The binder covers a broad face of Rpo7, a subunit of archaeal RNA polymerase, here from Candidatus Thermoplasmatota. This surface takes in the exposed edge of a long strand, the helix beside it and several nearby loops. A strand of the 90-residue minibinder pairs with that edge, while its loops and second helix rest alongside.

Target sequence: MGEDLEAVSSKIVQETFEGTMDKQDGLILVAENVERIGEGKIIHGDGAIYQDVAFDALTFKPEQHEVIDGIICDVVEFGAFCHIGPLDALIHKSQIMDDHIVIDAENKRMEGRETKHSLKVGDVVRARIVTISLNEMNPRESKIGLTMRQPGMGKQEWRREDSQ

Starting binder: DDWKEFLRDQGIFNPELLKIKKMTLTLVLEKDDDDDELKLKSVRYKWEDEDGEIHEREVSKSKLVEDDPRRNPYRDFRDRVLEALKEARQ

Predicted starting complex, target first:
Amino acid sequence: MGEDLEAVSSKIVQETFEGTMDKQDGLILVAENVERIGEGKIIHGDGAIYQDVAFDALTFKPEQHEVIDGIICDVVEFGAFCHIGPLDALIHKSQIMDDHIVIDAENKRMEGRETKHSLKVGDVVRARIVTISLNEMNPRESKIGLTMRQPGMGKQEWRREDSQ
Amino acid sequence: DDWKEFLRDQGIFNPELLKIKKMTLTLVLEKDDDDDELKLKSVRYKWEDEDGEIHEREVSKSKLVEDDPRRNPYRDFRDRVLEALKEARQ
């Protein structure tokens, strides 16, 4: 019974929590080192066993105002999407650069009219998180908004040109 | 705590947004009538907020797994992080 509870508890924690989203802790990527705290308790009348457990969780949580890196994965009429880890984020076209932007969504790229700075799928960028709306029901539908219109943001080549 | 820097060297994006934390909760288990195995009925957990108030919650299993029978859709990122962490422990 005790060995069964140990194995069952570990399996249940991993199957239940890995891949889930909690607004407090973010996305749980891994649940490991599951330990029972005390013995399981049986409550008469309902037939359930109450088992306290502890485990180590590896979490990913976007934080407002954090500076992050991303890789552009799509360019659309209203901005660019990028991978920032297990989640995607959006850089609205108004937040990409201080220039008038010409977007070529068919070729998944954009360019600043005056600066000629360009952005396309595959580019690595640095951005700041400005909005976060985590979706506990469907973590992939979480909405993370970024800006690159601050000093030190954008593609590395843009930053070098600015400092010259 | 050099593990985040090691992850960055392995090409993992934004390791500063990763955290390892200990979680505690109560599993409410019951026997399944069909196979006599213990199955999860619900999870109970509580936490203390910044004002010192205690919050307690019980969430049934059906709500925990409502949207996707395909387990963990973030598996590639997870596996890359786990592999890198195993190398760091050498």

All structures here are computed, and every outcome reflects a prediction about the interface rather than a measured affinity.

## Round 1: Tyr74Phe

Predicted affinity increases with Tyr74Phe. In a binder loop, Tyr74 lies against the target's Leu27, Pro86, Leu87, Pro139 and Arg140, and hydrogen-bonds to the Arg140 backbone. Phenylalanine gives up that bond, keeps the other contacts and adds the target's Gly19. This largely nonpolar patch seems to prefer a ring without a hydroxyl. The change is carried forward.

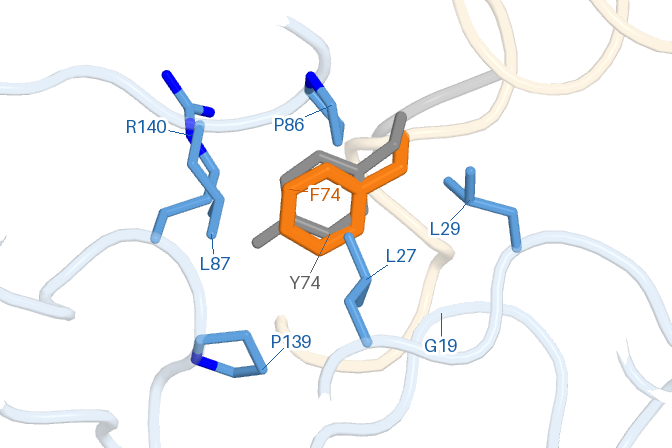
Tyr74Phe near the target's Leu27, Pro86 and Arg140, with the old side chain gray, the new one orange and target residues blue. The close-ups each come from a single predicted structure, whose polar contacts are dashed; a bond that most other predictions lack is treated as absent in the text.

## Round 2: Leu25Gln + Phe74Met

Leu25Gln + Phe74Met is predicted to bind more weakly than the best design so far. On the binder's first strand, Gln25 keeps its backbone pairing with the target's Val53 but loses leucine's side-chain contact there. Met74 lets go of the target's Gly19, Leu87 and Pro139. Both changes thin the nonpolar packing, so either could be responsible, and neither is kept.

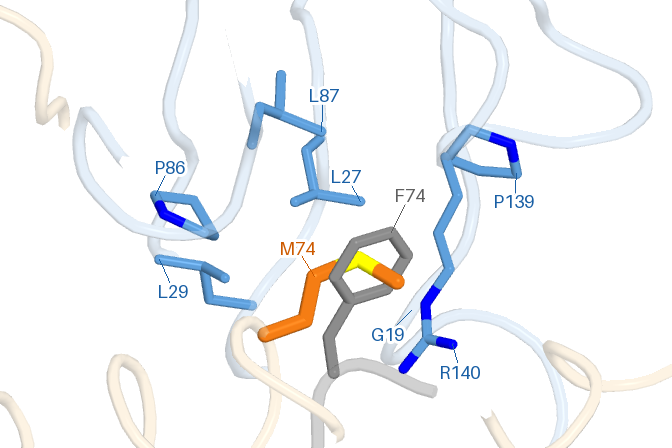
Phe74Met among the target's Gly19, Leu27, Pro86, Leu87, Pro139 and Arg140.

## Round 3: Leu25Ile + Phe74Asn

With Leu25Ile + Phe74Asn, predicted affinity decreases. Ile25 preserves leucine's contacts with the target's Phe17, Val53 and Phe55, whereas the small, polar Asn74 reaches only Pro86. The missing ring is the likelier cause, though the pair does not isolate it. Both are dropped.

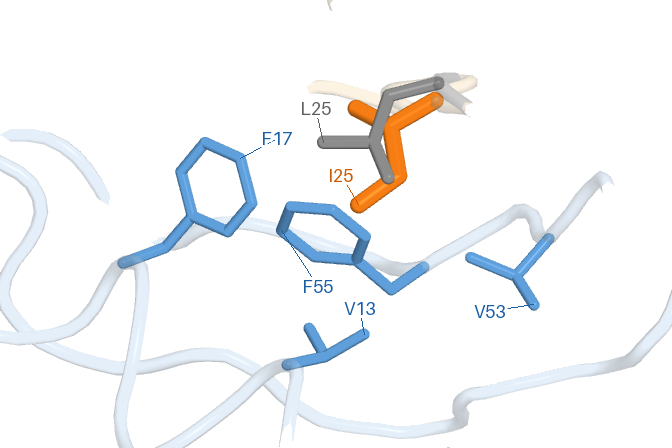
Leu25Ile beside the target's Val13, Phe17, Val53 and Phe55.

## Round 4: Leu29Ile

Leu29Ile leaves predicted affinity about the same. This binder strand residue keeps its backbone hydrogen bond to the target's Ile49 and now touches Ile12, but binder Leu38 loses contact with Ile49. Gain and loss may cancel, and leucine stays.

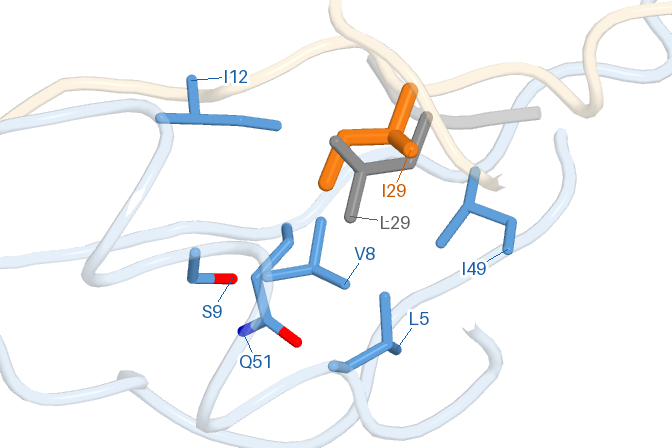
Leu29Ile near the target's Ile12, Ile49 and Gln51.

## Round 5: Glu30Asp

By the model, Glu30Asp makes binding neither more nor less likely. Glutamate on the binder's first strand only grazes the target's Ala48, and aspartate grazes Gly47 and Ala48. Shortening so peripheral an acid appears to matter little, and it is not adopted.

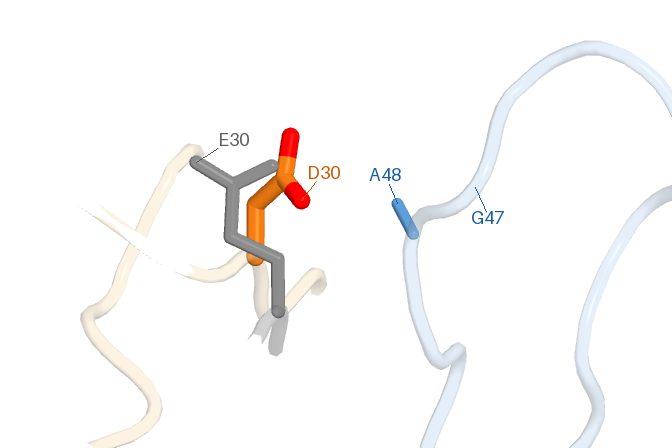
Glu30Asp next to the target's Gly47 and Ala48.

## Round 6: Lys19Arg

Lys19Arg is predicted to bind about as tightly as the best design so far. The binder's position 19 holds the target's Thr59 through main-chain hydrogen bonds, which arginine makes just as lysine does. Lysine is retained.

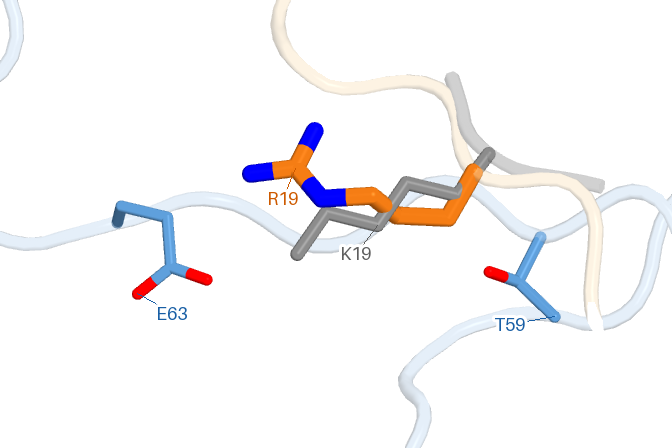
Lys19Arg with the target's Thr59 and Glu63.

## Round 7: Arg70Met

Predicted affinity holds steady with Arg70Met. In its binder loop, arginine merely brushes the target's Thr20, and methionine finds no lasting partner. There seems to be little to lose here, and the change is set aside.

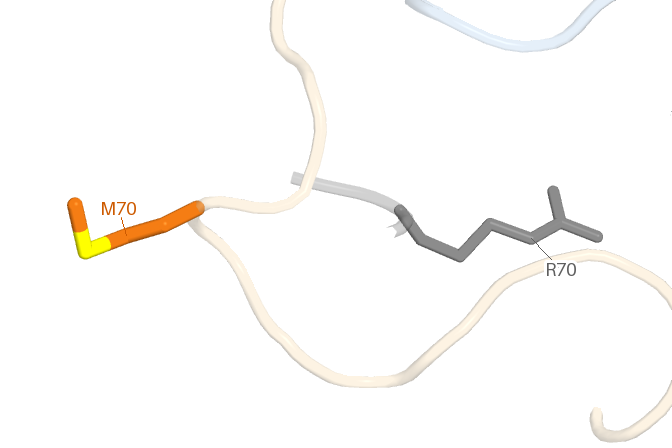
Arg70Met, with the old binder laid onto the new pose and no target residue close enough to draw.

## Round 8: Lys22Pro + Met23Ile

Lys22Pro + Met23Ile is predicted to bind more tightly. On the binder's first strand, Pro22 gives up lysine's salt bridge to the target's Asp56. Ile23 loses the target's Ile28 but keeps Phe55 and Ala57, along with the backbone bond to Phe55. Elsewhere, binder Ile20, Val65 and Arg89 gain contacts with the target's Asp56, Thr16 and Glu32, respectively.

Proline restricts the backbone and isoleucine favors strands, so the pair may steady this segment, but neither can be credited alone. Both are carried forward.

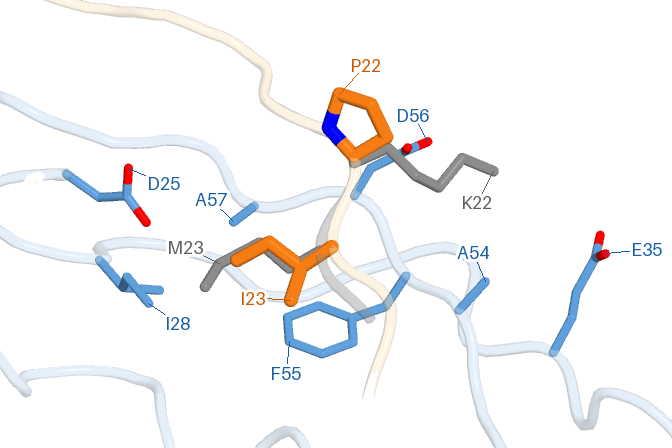
Lys22Pro + Met23Ile along the target's Ile28, Phe55, Asp56 and Ala57.

## Round 9: Leu18Glu + Glu30Ile

Predicted affinity decreases sharply with Leu18Glu + Glu30Ile. Binder position 30 has no steady contact before or after. Glu18, on the first strand, still meets the target's Phe60, but puts a charge where leucine offered a nonpolar surface, and binder Phe13 loses the target's Gly70 and Ile71. That charge is the likelier problem, although it is not tested alone. The pair is discarded.

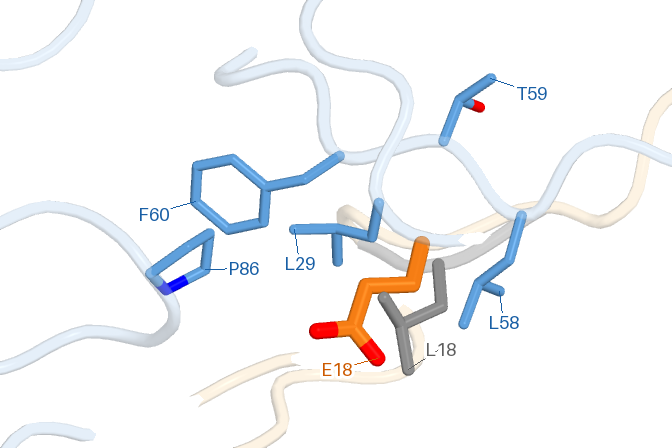
Leu18Glu near the target's Leu29, Leu58, Phe60 and Pro86.

## Round 10: Phe74Tyr

The reversal Phe74Tyr makes the design less likely to bind, by the model. Tyrosine loses the target's Leu87 and Pro139 and does not recover its earlier hydrogen bond to Arg140. As in round 1, the hydroxyl appears to suit this patch poorly, so Phe74 stays.

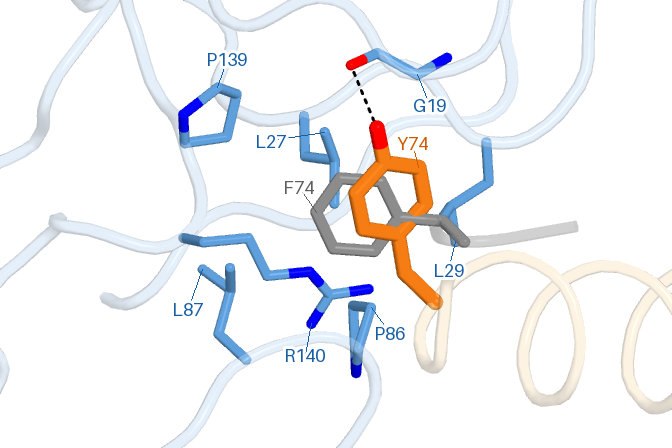
Phe74Tyr among the target's Leu27, Pro86, Leu87, Pro139 and Arg140.

## Round 11: Leu29Ile

Tried on the updated binder, Leu29Ile has no clear effect on predicted affinity. Isoleucine again reaches the target's Ile12, while binder Leu38 trades the target's Ile49 for Val8. The packing looks rearranged rather than improved, and the change is not kept.

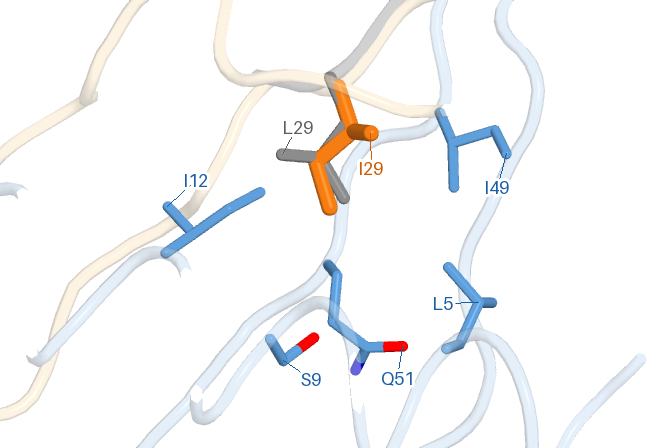
Leu29Ile beside the target's Leu5, Ile12 and Ile49.

## Round 12: Arg78Met

Arg78Met is predicted to bind far more weakly. From the binder's second helix, arginine forms a salt bridge with the target's Glu18. Methionine cannot, and settles against the target's Leu29 and Val30 instead. The salt bridges from binder Lys19 to target Glu63 and binder Arg89 to target Glu32 also disappear. Nonpolar contact seems a poor substitute for charge pairing here, so Arg78 remains.

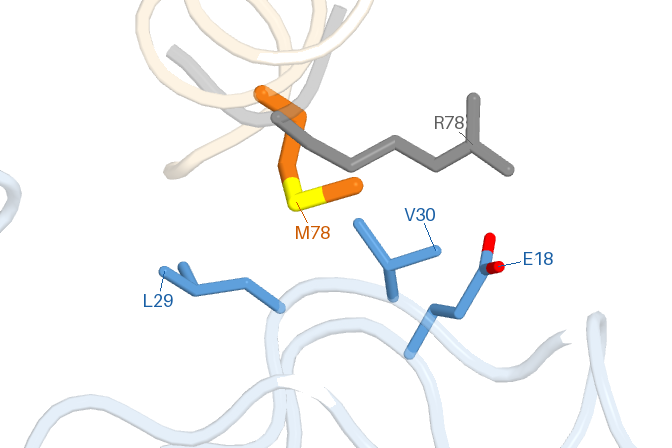
Arg78Met facing the target's Glu18, Leu29 and Val30.

## Round 13: Leu40Trp + Glu66Asp

With Leu40Trp + Glu66Asp, binding becomes less likely, by the model. Leucine on the binder's second strand touches Ile12 and Thr16 of the target helix. Tryptophan keeps only Ile12, and binder Val65 also loses Thr16, despite a new contact between binder Tyr45 and target Phe17. Loop position 66 has no steady contact either way, which points to the bulky ring without proving it. Neither change is kept.

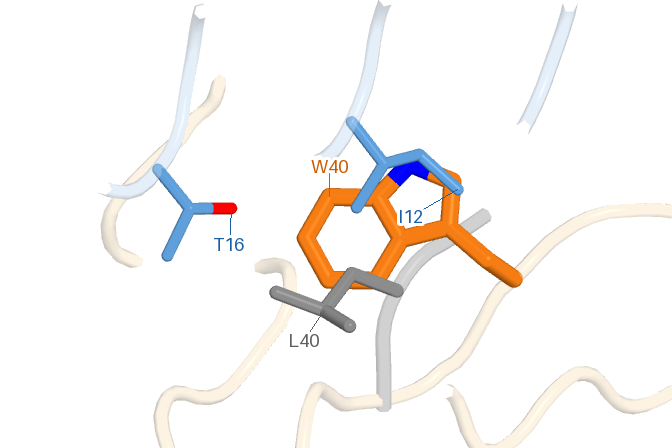
Leu40Trp against the target's Ile12 and Thr16.

## Round 14: Asp67Met

Asp67Met leaves predicted affinity essentially unchanged. Neither side chain in this binder loop engages the target steadily. Binder Leu64 and Val65 slip off the target's Thr16 and binder Asn14 gains a contact with Asp69, with no evident net effect. Aspartate stays.

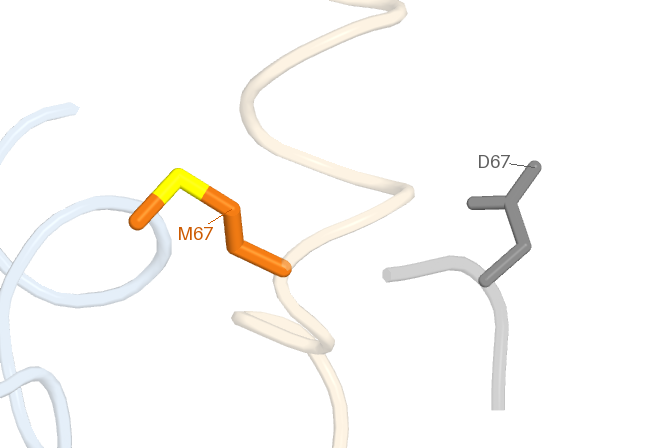
Asp67Met, with the old binder laid onto the new pose and no target residue near enough to show.

## Round 15: Leu17Asn

The design with Leu17Asn is about as likely to bind, by the model. Leucine in this binder loop rests against the target's Phe60, Glu66 and Ile68. Asparagine keeps Phe60 and loses Ile68, but adds hydrogen bonds to Glu66 and the Lys61 backbone. These may offset the lost packing. The change is not adopted.

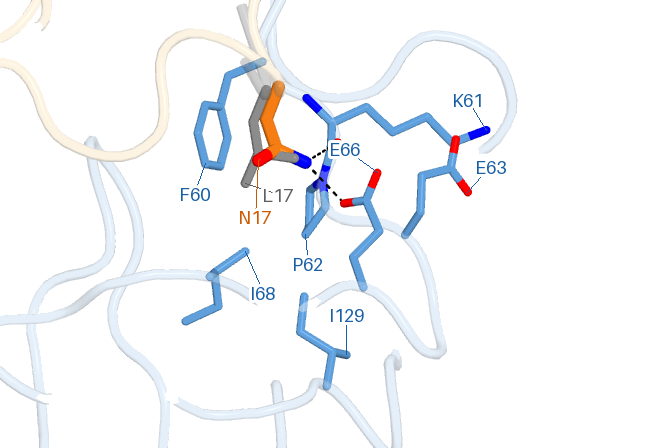
Leu17Asn near the target's Phe60, Lys61, Glu66 and Ile68.

## Round 16: Leu29Ile + Arg70Asn

Predicted affinity stays level with Leu29Ile + Arg70Asn. Binder Ile29 again gains the target's Ile12 as binder Leu38 loses Ile49, and position 70 has no lasting contact with either side chain. This agrees with the earlier changes at both positions, and the pair is set aside.

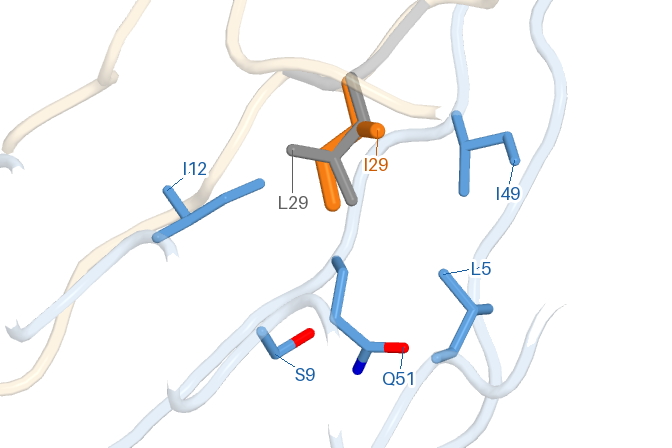
Leu29Ile with the target's Ser9, Ile12 and Ile49.

## Round 17: Leu18Phe

Leu18Phe is predicted to bind much as the best design so far does. The ring keeps the target's Phe60 and extends to Leu58, while binder Lys19 loses its salt bridge to Glu63. The site appears to accept a larger nonpolar residue without rewarding it, so leucine is retained.

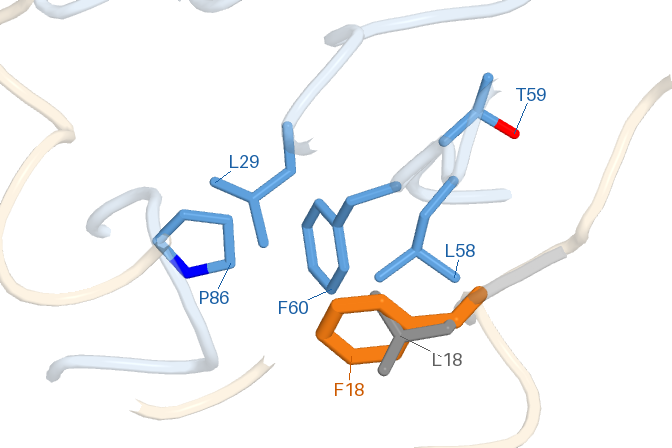
Leu18Phe beside the target's Leu58 and Phe60.

## Round 18: Lys19Tyr

Lys19Tyr brings no clear shift in predicted affinity. Tyrosine replaces the salt bridge to the target's Glu63 with contact against Lys61, and the main-chain bonds to Thr59 persist. As with arginine, the backbone seems to matter more than the side chain. The change is not kept.

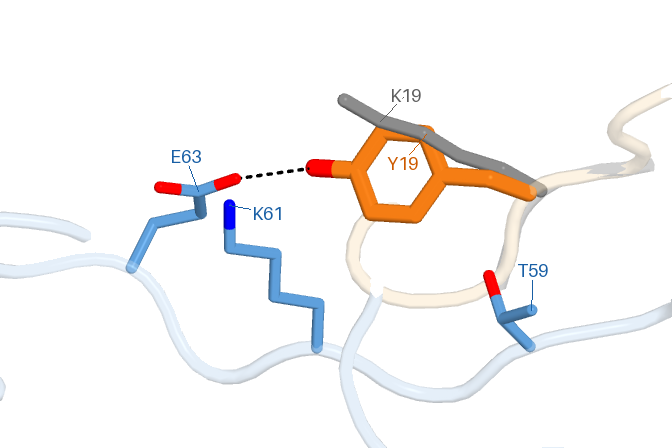
Lys19Tyr near the target's Thr59, Lys61 and Glu63.

## The resulting design

The best design overall is that of round 8, carrying Tyr74Phe + Lys22Pro + Met23Ile. It has a confidently modelled interface and is predicted to bind far more tightly than the starting binder.

Final binder: DDWKEFLRDQGIFNPELLKIKPITLTLVLEKDDDDDELKLKSVRYKWEDEDGEIHEREVSKSKLVEDDPRRNPFRDFRDRVLEALKEARQ

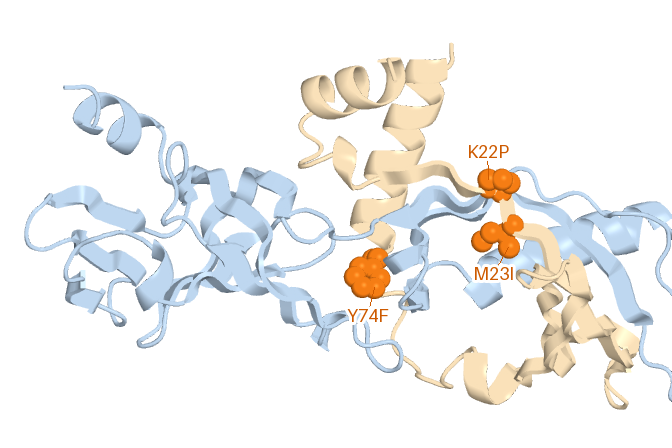
The whole final complex, with the target pale blue, the binder pale orange and the side chains that differ from the start as orange spheres.

## What this target wants

The predictions favor a binder strand paired along the target's edge from Ile49 to Lys61, with nonpolar side chains at binder positions 23, 25 and 27 covering the target's Phe55, Val53, Phe17 and neighboring helix. Pro22 and Ile23 are favored as a pair. Off the strand, the clearest preferences are phenylalanine at binder position 74, for the patch around the target's Leu27, Pro86 and Pro139, and arginine at 78, opposite the target's Glu18. Binder position 18 accepts leucine or phenylalanine against the target's Phe60, and leucine suits position 40 beside the target helix.

The predictions argue against tyrosine at binder position 74 and against trading Arg78 for methionine. Less certainly, because these changes come in pairs, they disfavor methionine or asparagine at 74, glutamine at 25, an acid at 18 and tryptophan at 40. Binder positions 17, 19, 29, 67 and 70 tolerate the alternatives tried, as 30 does aspartate, but none offers a predicted gain.